Designing an antibody Fv against signal recognition particle 19 kDa protein

The target was the signal recognition particle 19 kDa protein of a Candidatus Bathyarchaeota archaeon.

Target sequence: MRRRDEIVLWPAYFDLTKTRSQGRRVPKKLAKANPSVDDIAKALQSLNVPHRIVPDAAYPRIPYERKGMILVKKVMPKNKFIKEVAAKIESSRSISGARKT

Starting Fv, with VH and VL each numbered sequentially: VH: QVQLVQSGAEVKKPGASVKVSCKASGYTSTYDNVHWVRQAPGQGLEWMGTIALSDGSTNYAQKFQGRVSMTRDTSTSTVYMELSSLRYEDTAVYYCARTVLLDIGSSELSYGAYLDYWGQGTLVTVSS VL: QSVLTQPASVSGSPGQSITISCTGTSSDKIELNLVSWYQQHPGKAPKLMIYEVSKRPSGVSSRFSGSKSGNTASLTISGLQAEDEADYYCFSLIGGGKMVFGGGTKLTVL

The predicted pose of the binder on its target:
């Protein structure tokens, strides 16, 4: 359930395997194959953005896929924000599992 | 009730490093971010960066990029901030801070967006 | 300097209302939906007074309120009391996961 000051982030927005008509909203160079709500949530935490996960939500353009959605406080224009989130998802793959002393 | 206890005051020489600890007691969450904030004598508050407790990922203010390192030890509920190549202007009180964990009880907690619980502060003096 | 601009000082008499502004730069186009406000008395850690623009934590007096309009957030203190004399800071996300404090405002109660 979306609040007035929230925007919705769908996994399809960031999905390399989707066309733009299927809902991808970033260039393929910023996209990841089959991103999860967990991938998005970790990026949002790294970006200091409050969020909540709605598991099993169905994206309207692909209603038979129930991959969930994330509700996020609006902190900047949605298109710019989506690109920041996508960039953080991409960079976090390179540091996954890395140890620091 | 969350309590943040920081390590004691330090005196360091220019060029050295300092490592400040911040131990949480009471309720903690893996969705929390821990922030480090400093305040030089007579000056305002300065955000240094954030460490996410879920995976240890960090986000540093550009001013400190390359000199600051934040780490976590989830087994002891402790985070660390290390500042290297210390200068006289790094003399400050260093605070750790984190969000209120009670607000929603769901994945929508405001992790890292505001600073409800603060440590007592750690004075670091850089002096030759 | 800071991308969040506050007046250096404000003053008011006991019982009056005062407002402290926090203005973001237009170049960042930051919507201040996550602004929080902190009160700091000398020698003490800051205390959260307002979060998410207008929400008040438990234990904070209803004399403190917050709002925003455009790229300016405001903290209003009504029924001003001597113990309100302190430094006040706004704090916000500015994109890329970076956060920033305003420069701070000294409130003097006359």
């Amino acid at each position: 359930m979306r609040r007035r000051d929230e925007i919705v982030l769908w996994p399809a927005y960031f999905d390399l395997t989707k066309t733009r008509s299927q809902g991808r909203r970033v260039p393929k160079k910023l996209a990841k194959a089959n991103p999860s709500v967990d991938d998005i949530a970790k990026a949002l935490q790294s970006l200091n953005v409050p969020h909540r996960i709605v598991p099993d939500a169905a994206y309207p353009r692909i209603p038979y896929e129930r991959k969930g959605m994330i509700l996020v406080k609006k902190v900047m224009p949605k298109n710019k924000f989506i690109k920041e989130v996508a960039a953080k998802i991409e960079s976090s793959r390179s540091i996954s599992g890395a140890r620091k002393t | 009730q969350v309590q943040l206890v920081q390590s004691g005051a330090e005196v360091k020489k220019p060029g050295a490093s300092v490592k400040v600890s911040c131990k949480a007691s009471g309720y903690t969450s893996t969705y929390d971010n821990v922030h480090w904030v400093r305040q030089a004598p007579g000056q305002g508050l300065e955000w240094m960066g954030t460490i996410a407790l879920s995976d240890g990922s960090t986000n540093y203010a550009q001013k400190f990029q390359g000199r600051v390192s934040m780490t976590r030890d989830t087994s002891t509920s402790t985070v660390y901030m290390e500042l290297s190549s210390l200068r006289y202007e790094d003399t400050a009180v260093y605070y750790c801070a984190r969000t209120v964990l009670l607000d929603i009880g769901s994945s929508e907690l405001s992790y890292g967006a505001y600073l409800d619980y603060w440590g007592q502060g750690t004075l670091v003096t850089v002096s030759s | 300097q800071s991308v969040l601009t506050q007046p250096a000082s404000v003053s008011g008499s006991p019982g009056q209302s005062i407002t402290i502004s926090c203005t973001g730069t237009s170049s960042d186009k930051i919507e201040l939906n996550l602004v929080s406000w902190y009160q700091q008395h000398p020698g003490k850690a800051p205390k959260l007074m307002i979060y998410e623009v207008s929400k008040r934590p438990s234990g904070v007096s209803s004399r403190f309120s917050g709002s925003k309009s455009g790229n300016t957030a405001s903290l209003t203190i009504s029924g001003l009391q001597a113990e309100d004399e302190a430094d006040y800071y706004c704090f916000s996300l500015i994109g890329g996961g970076k956060m920033v404090f305003g420069g701070g405002t000294k409130l003097t109660v006359l």

None of these binders was made or assayed, and all structures and binding effects are predictions.

The first variant changed VH alanine 52 to arginine, VH serine 110 to leucine and VL isoleucine 30 to glutamate, and was predicted to weaken binding relative to the starting design, which remained the reference. VH Arg52 hydrogen-bonded to target Ser46 and the Lys42 backbone, VH Leu110 reached target Pro50, and VL Glu30 formed a salt bridge with target Lys74. However, VH Ser54 lost its hydrogen bond to target Gln45, and VH Thr50 its packing against target Asn48. The long arginine may have unsettled these CDR-H2 neighbours.

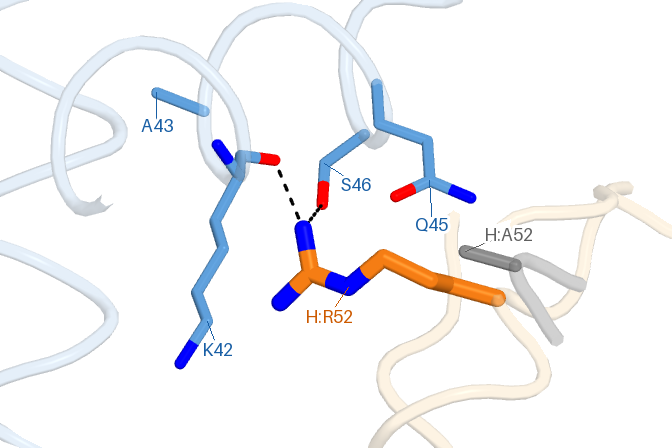
VH alanine 52 to arginine, with the old side chain in gray, the new one in orange, and target Lys42, Gln45 and Ser46 in blue. Dashes in these pictures mark polar contacts in a single prediction; the text follows the consensus of the predictions, so the two can differ.

Changing VH tyrosine 31 to arginine, VH serine 110 to tyrosine and VL glycine 96 to leucine was predicted to strengthen binding. VH Arg31 paired with target Asp38, while VH Tyr110 lay against target Pro50 and Arg52, where serine had made no lasting contact. In CDR-L3, VL Leu96 traded a backbone hydrogen bond to target Glu84 for packing against Leu47, Met76, Phe81 and Glu84, a largely hydrophobic patch suited to leucine. No edit could be credited alone, and all three entered the new reference.

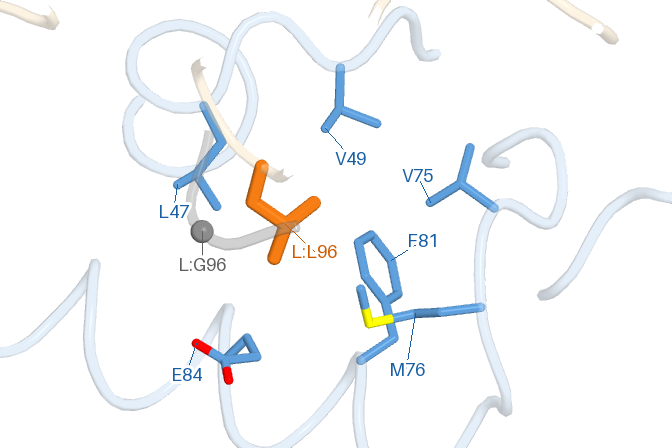
VL glycine 96 to leucine, with target Leu47, Met76, Phe81 and Glu84.

VH glutamate 108 to asparagine left predicted binding about the same, and was not kept. The CDR-H3 glutamate had formed a salt bridge with target Arg52 and rested against Val54, whereas asparagine only brushed target Ile53, Val54 and Pro55. Either the salt bridge contributed little, or a hydrogen bond regained between VH Asn33 and target Gln45 compensated.

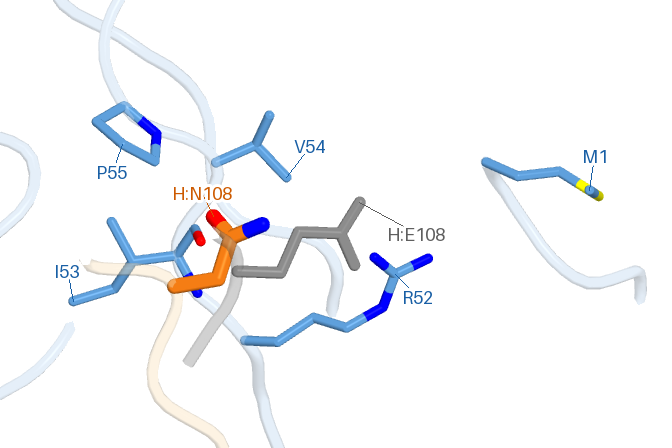
VH glutamate 108 to asparagine, with target Arg52, Ile53, Val54 and Pro55.

The next variant combined VH arginine 31 to tyrosine, VH serine 54 to isoleucine and VL leucine 96 to alanine. It was predicted to weaken binding and was dropped. VH Ile54 gained packing against target Gln45, but the salt bridge to target Asp38 disappeared and the short VL Ala96 no longer reached target Met76. Backbone hydrogen bonds from VH Leu109 to target Ile53 and from VL Gly97 to target Asn48 also went. Any of these losses could have contributed.

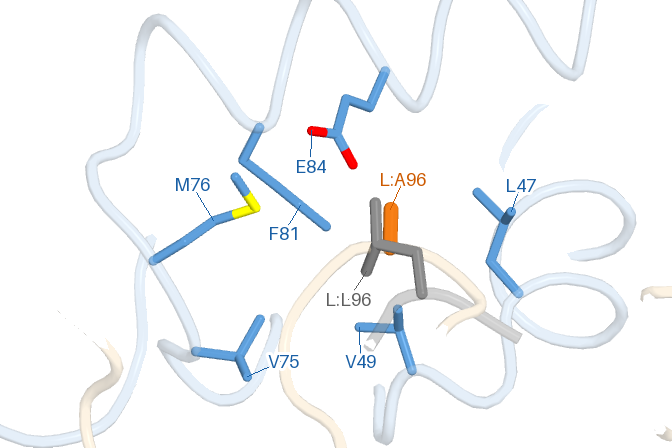
VL leucine 96 to alanine, with target Leu47, Met76, Phe81 and Glu84.

Together, VH alanine 52 to leucine, VH tyrosine 111 to tryptophan and VL leucine 96 to phenylalanine were predicted to weaken binding greatly, so the reference stood. Both new aromatic residues kept their predecessors' partners. VH Leu52 pressed against the target helix at Lys42, Gln45 and Ser46, while VH Thr50 lost packing with target Asn48 and VH Asn59 lost its hydrogen bond to the target Ser46 backbone. Every edit added bulk, making crowding plausible, though its source was not isolated.

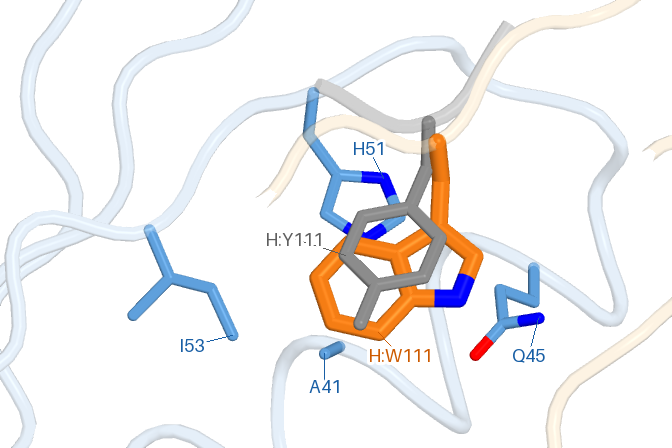
VH tyrosine 111 to tryptophan, with target Gln45, His51 and Ile53.

Predicted binding was essentially unchanged by VH aspartate 32 to proline, which was not adopted. The CDR-H1 aspartate had only grazed target Gln45, and proline made no persistent contact, so there was apparently little to lose.

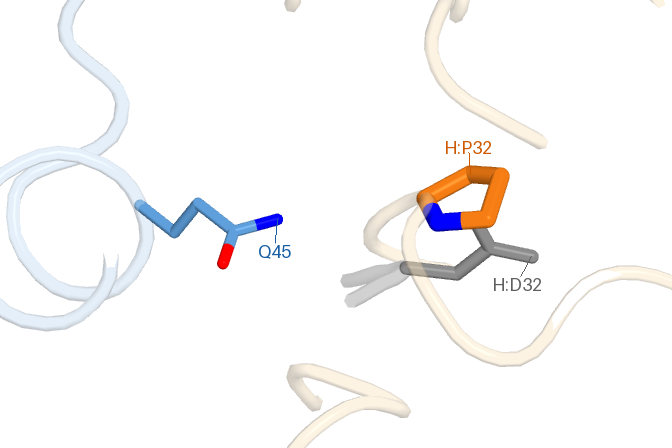
VH aspartate 32 to proline, with target Gln45.

VH alanine 113 to isoleucine was predicted to weaken binding and was set aside. Alanine had sat against target Pro50. Isoleucine also reached target Asn48, while nearby VH Tyr111 lost contact with target Ile53. A branched hydrocarbon may have been a poor neighbour for the polar groups of target Asn48, covering them without offering a hydrogen bond.

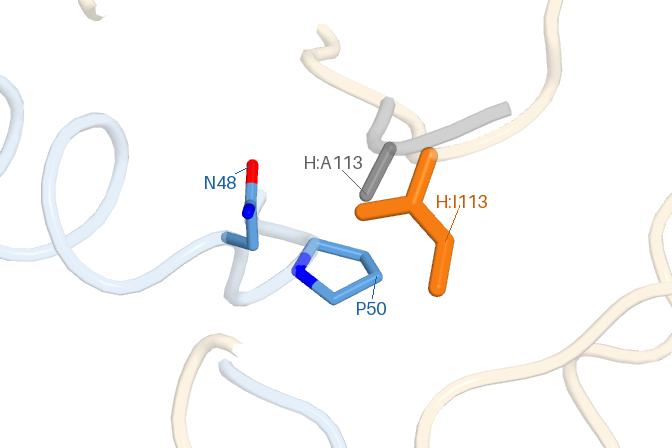
VH alanine 113 to isoleucine, with target Asn48 and Pro50.

Pairing VH serine 57 to glycine with VL methionine 99 to phenylalanine was predicted to weaken binding, and neither was kept. Glycine gave up a faint contact with target Ser46. VL Phe99 met target Asn48 as methionine had, but VL Leu93 lost its own contact there. The rigid ring may have fitted less well than flexible methionine, or glycine may have loosened CDR-H2.

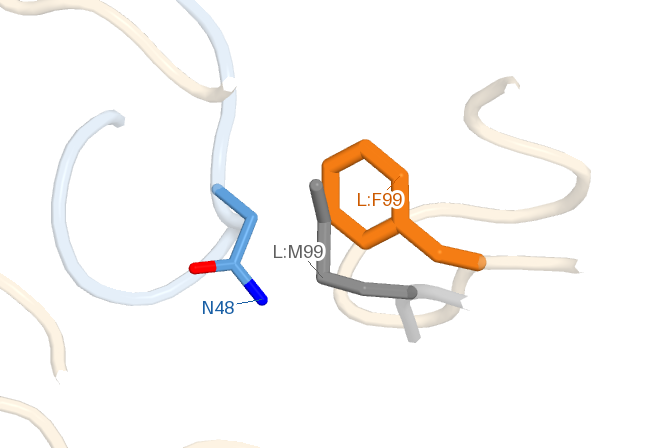
VL methionine 99 to phenylalanine, with target Asn48.

Another variant carried VH asparagine 33 to serine, VH tyrosine 110 to phenylalanine and VL glycine 97 to glutamine. It was predicted to weaken binding sharply and was discarded. In the reference, VH Asn33 hydrogen-bonded to target Gln45 and Asn48, VH Tyr110 covered target Pro50 and Arg52, and the VL Gly97 backbone bonded to target Leu47 and Asn48. The variant could not be placed reliably on the target, so which contacts survived was unknown.

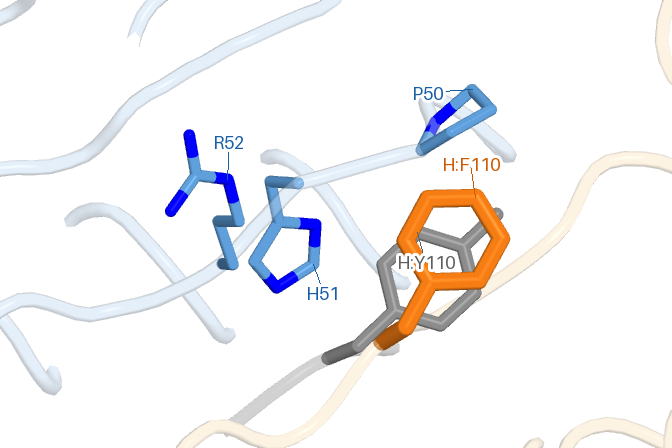
VH tyrosine 110 to phenylalanine, with target Pro50, His51 and Arg52.

On its own, VL leucine 93 to proline was predicted to weaken binding, and leucine stayed. It had rested against target Asn48, whereas proline found no stable partner. VH Tyr111 also parted from target Ile53. Besides removing packing, proline restricts the backbone and may have reshaped CDR-L3.

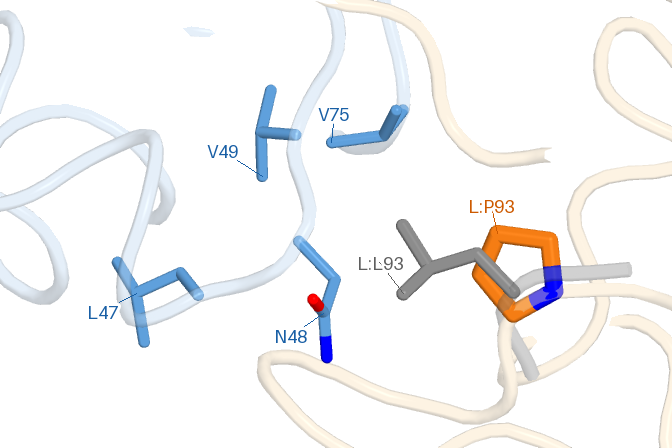
VL leucine 93 to proline, with target Asn48, Val49 and Val75.

VL glycine 97 to glutamine, now tried alone, was predicted to weaken binding greatly and was rejected. The glycine backbone had hydrogen-bonded to the target Leu47 backbone and to Asn48. Glutamine merely leaned against Leu47, and CDR-H3 lost some packing with target Arg52 and Ile53. Glycine probably allowed a close approach or backbone shape that a side chain disturbed. This edit could by itself have accounted for the earlier result with VL Gln97.

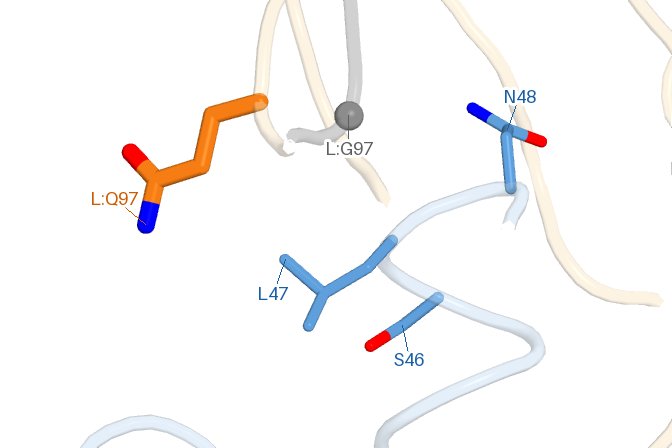
VL glycine 97 to glutamine, with target Ser46, Leu47 and Asn48.

With VH tyrosine 111 to methionine and VL leucine 93 to phenylalanine, predicted binding held level and the reference was retained. VH Met111 kept the packing against target Gln45 and His51 and the backbone bond to His51, but missed Ile53. VL Phe93 extended beyond target Asn48 to Val49 and Val75. Both edits may have been tolerated, or their effects may have cancelled.

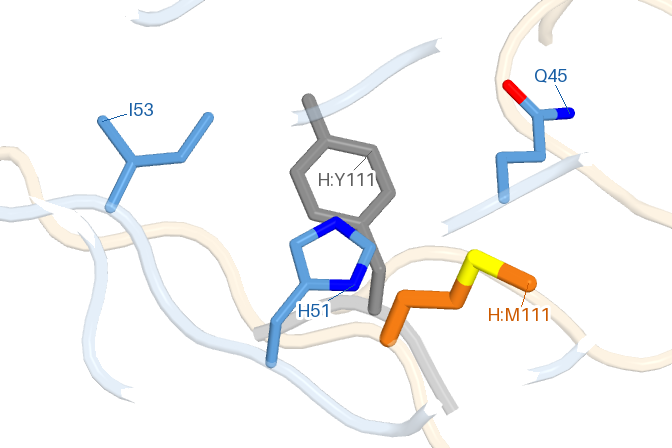
VH tyrosine 111 to methionine, with target Gln45, His51 and Ile53.

VH arginine 31 to isoleucine plus VH isoleucine 104 to leucine made no appreciable difference to predicted binding, and neither was carried forward. VH Leu104 preserved the contact with target Arg52. VH Ile31 lost the salt bridge to target Asp38 and only skimmed Gln45. This suggested that the arginine was not the main source of the gain when it was introduced.

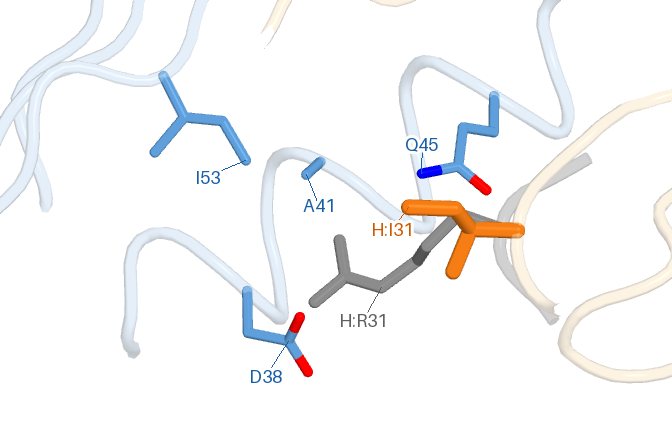
VH arginine 31 to isoleucine, with target Asp38 and Gln45.

In CDR-H3, VH serine 107 to glycine and VH alanine 113 to asparagine were together predicted to strengthen binding, and both joined the reference. VH Gly107, like serine, stayed at the fringe of target Ile53 and Pro55. VH Asn113 kept the packing against target Pro50 and added a hydrogen bond to the Asn48 backbone, which isoleucine's side chain could not offer. VH Asn33 also regained a bond to target Gln45. The contacts pointed to the new amide, although glycine could have helped the loop settle.

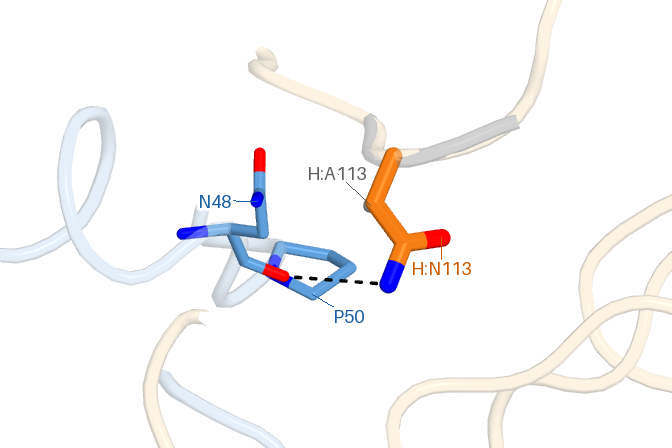
VH alanine 113 to asparagine, with target Asn48 and Pro50.

Against this reference, VH tyrosine 110 to lysine, VH glycine 112 to arginine and VL glycine 97 to proline were predicted to weaken binding and were not retained. VH Lys110 left target Pro50 and His51 for the like-charged Arg52, which lost contact with VH Ile104. VH Arg112 remained marginal at target Pro50. VL Pro97 kept the bond to target Asn48 but lost the one to the Leu47 backbone, consistent with proline's lack of an amide hydrogen. Both repulsion and the missing bond may have mattered.

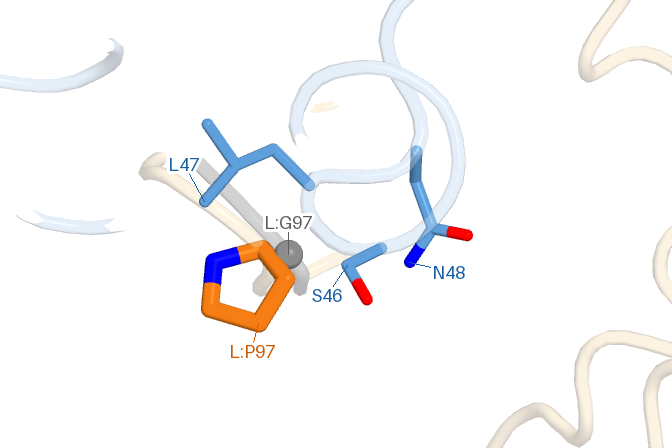
VL glycine 97 to proline, with target Ser46, Leu47 and Asn48.

The combination of VH asparagine 59 to aspartate, VH glutamate 108 to glycine and VL glycine 97 to leucine was predicted to weaken binding, leaving the reference in place. VH Asp59 made only glancing contacts, and VH Gly108 lost the salt bridge to target Arg52. VL Leu97 gave up glycine's backbone bonds and occupied the patch of target Leu47, Met76, Phe81 and Glu84, while VL Leu96 lost target Leu47 and Met76. The adjacent leucines seemed to compete for one surface.

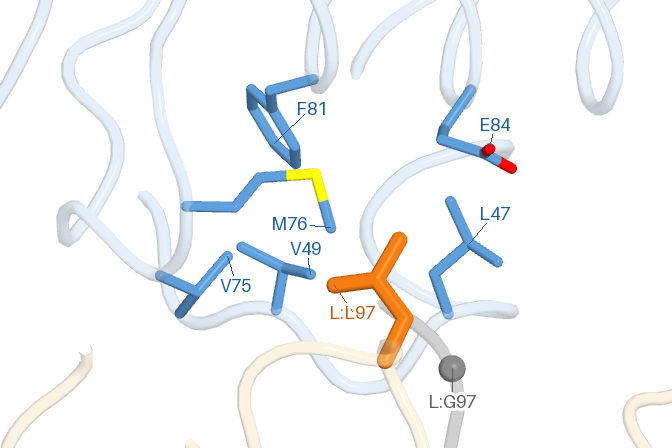
VL glycine 97 to leucine, with the old binder laid onto the new pose beside target Leu47, Met76, Phe81 and Glu84.

Changing VH asparagine 33 to threonine and VL lysine 55 to glutamate left predicted binding much as it was, and the reference stood. VH Thr33 still hydrogen-bonded to target Gln45, but both it and VH Thr50 lost their hold on target Asn48. VL Glu55 made no regular contact, yet removed a positive charge near target Arg3. That relief may have offset the lost bonds.

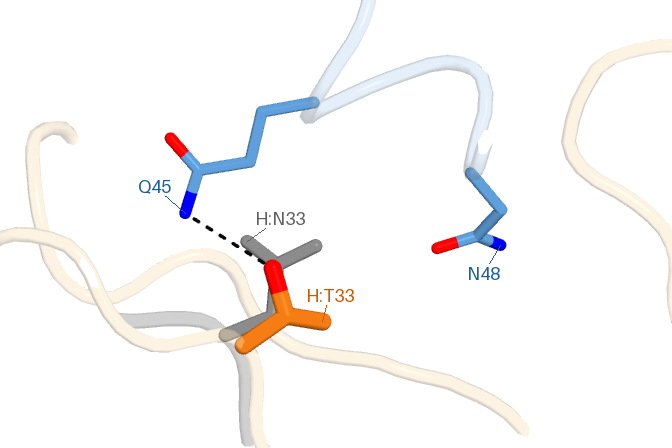
VH asparagine 33 to threonine, with target Gln45 and Asn48.

VH tyrosine 111 to leucine was predicted to strengthen binding and was kept. Leucine preserved the packing against target Gln45 and His51 and the backbone bond to His51, while giving up Ile53. With nothing gained, the contacts did not explain the improvement. A compact side chain may have fitted more easily between the target's helix and strand.

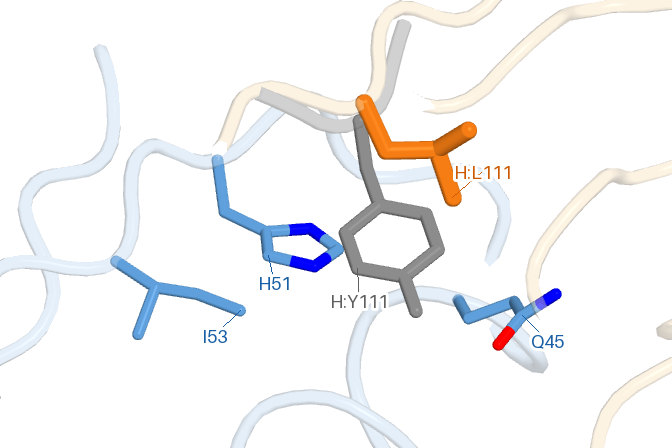
VH tyrosine 111 to leucine, with target Gln45, His51 and Ile53.

This variant was the best overall. It carried VH Arg31, Gly107, Tyr110, Leu111 and Asn113 with VL Leu96, which together were predicted to strengthen binding greatly over the start, and its interface was modelled with confidence.

Final sequence: VH: QVQLVQSGAEVKKPGASVKVSCKASGYTSTRDNVHWVRQAPGQGLEWMGTIALSDGSTNYAQKFQGRVSMTRDTSTSTVYMELSSLRYEDTAVYYCARTVLLDIGSGELYLGNYLDYWGQGTLVTVSS VL: QSVLTQPASVSGSPGQSITISCTGTSSDKIELNLVSWYQQHPGKAPKLMIYEVSKRPSGVSSRFSGSKSGNTASLTISGLQAEDEADYYCFSLIGLGKMVFGGGTKLTVL

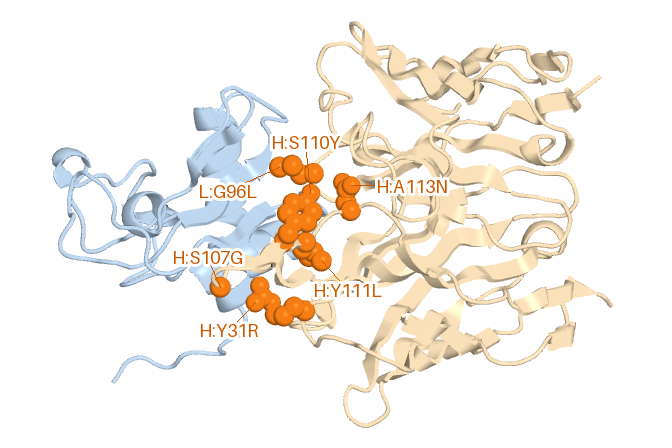
The final complex, with the target in pale blue, the binder in pale orange and side chains that differ from the start as orange spheres.

The predictions favored a binder that met target Gln45 through Ile53 with hydrogen bonds and packed closely around them. In CDR-L3, that meant glycine at VL 97 for backbone bonds to target Leu47 and Asn48, and leucine at VL 96 on the patch around target Met76 and Phe81. VL Leu93 and Met99 flanked target Asn48, while polar VH Asn33, Thr50 and Asn113 hydrogen-bonded to it. In CDR-H3, the favored design paired the backbones of VH Leu109 and Leu111 with target Ile53 and His51 and laid VH Tyr110 across target Pro50 to Arg52. Leucine at VH 111 was the only gain isolated by a single edit, and the salt bridges from VH 31 and 108 appeared dispensable.

The predictions argued most clearly against replacing VL Gly97, and also against proline at VL 93 and isoleucine at VH 113. Bulky residues at VH 52, lysine at VH 110, alanine or phenylalanine at VL 96 and phenylalanine at VL 99 were disfavored less certainly, having appeared only alongside other edits.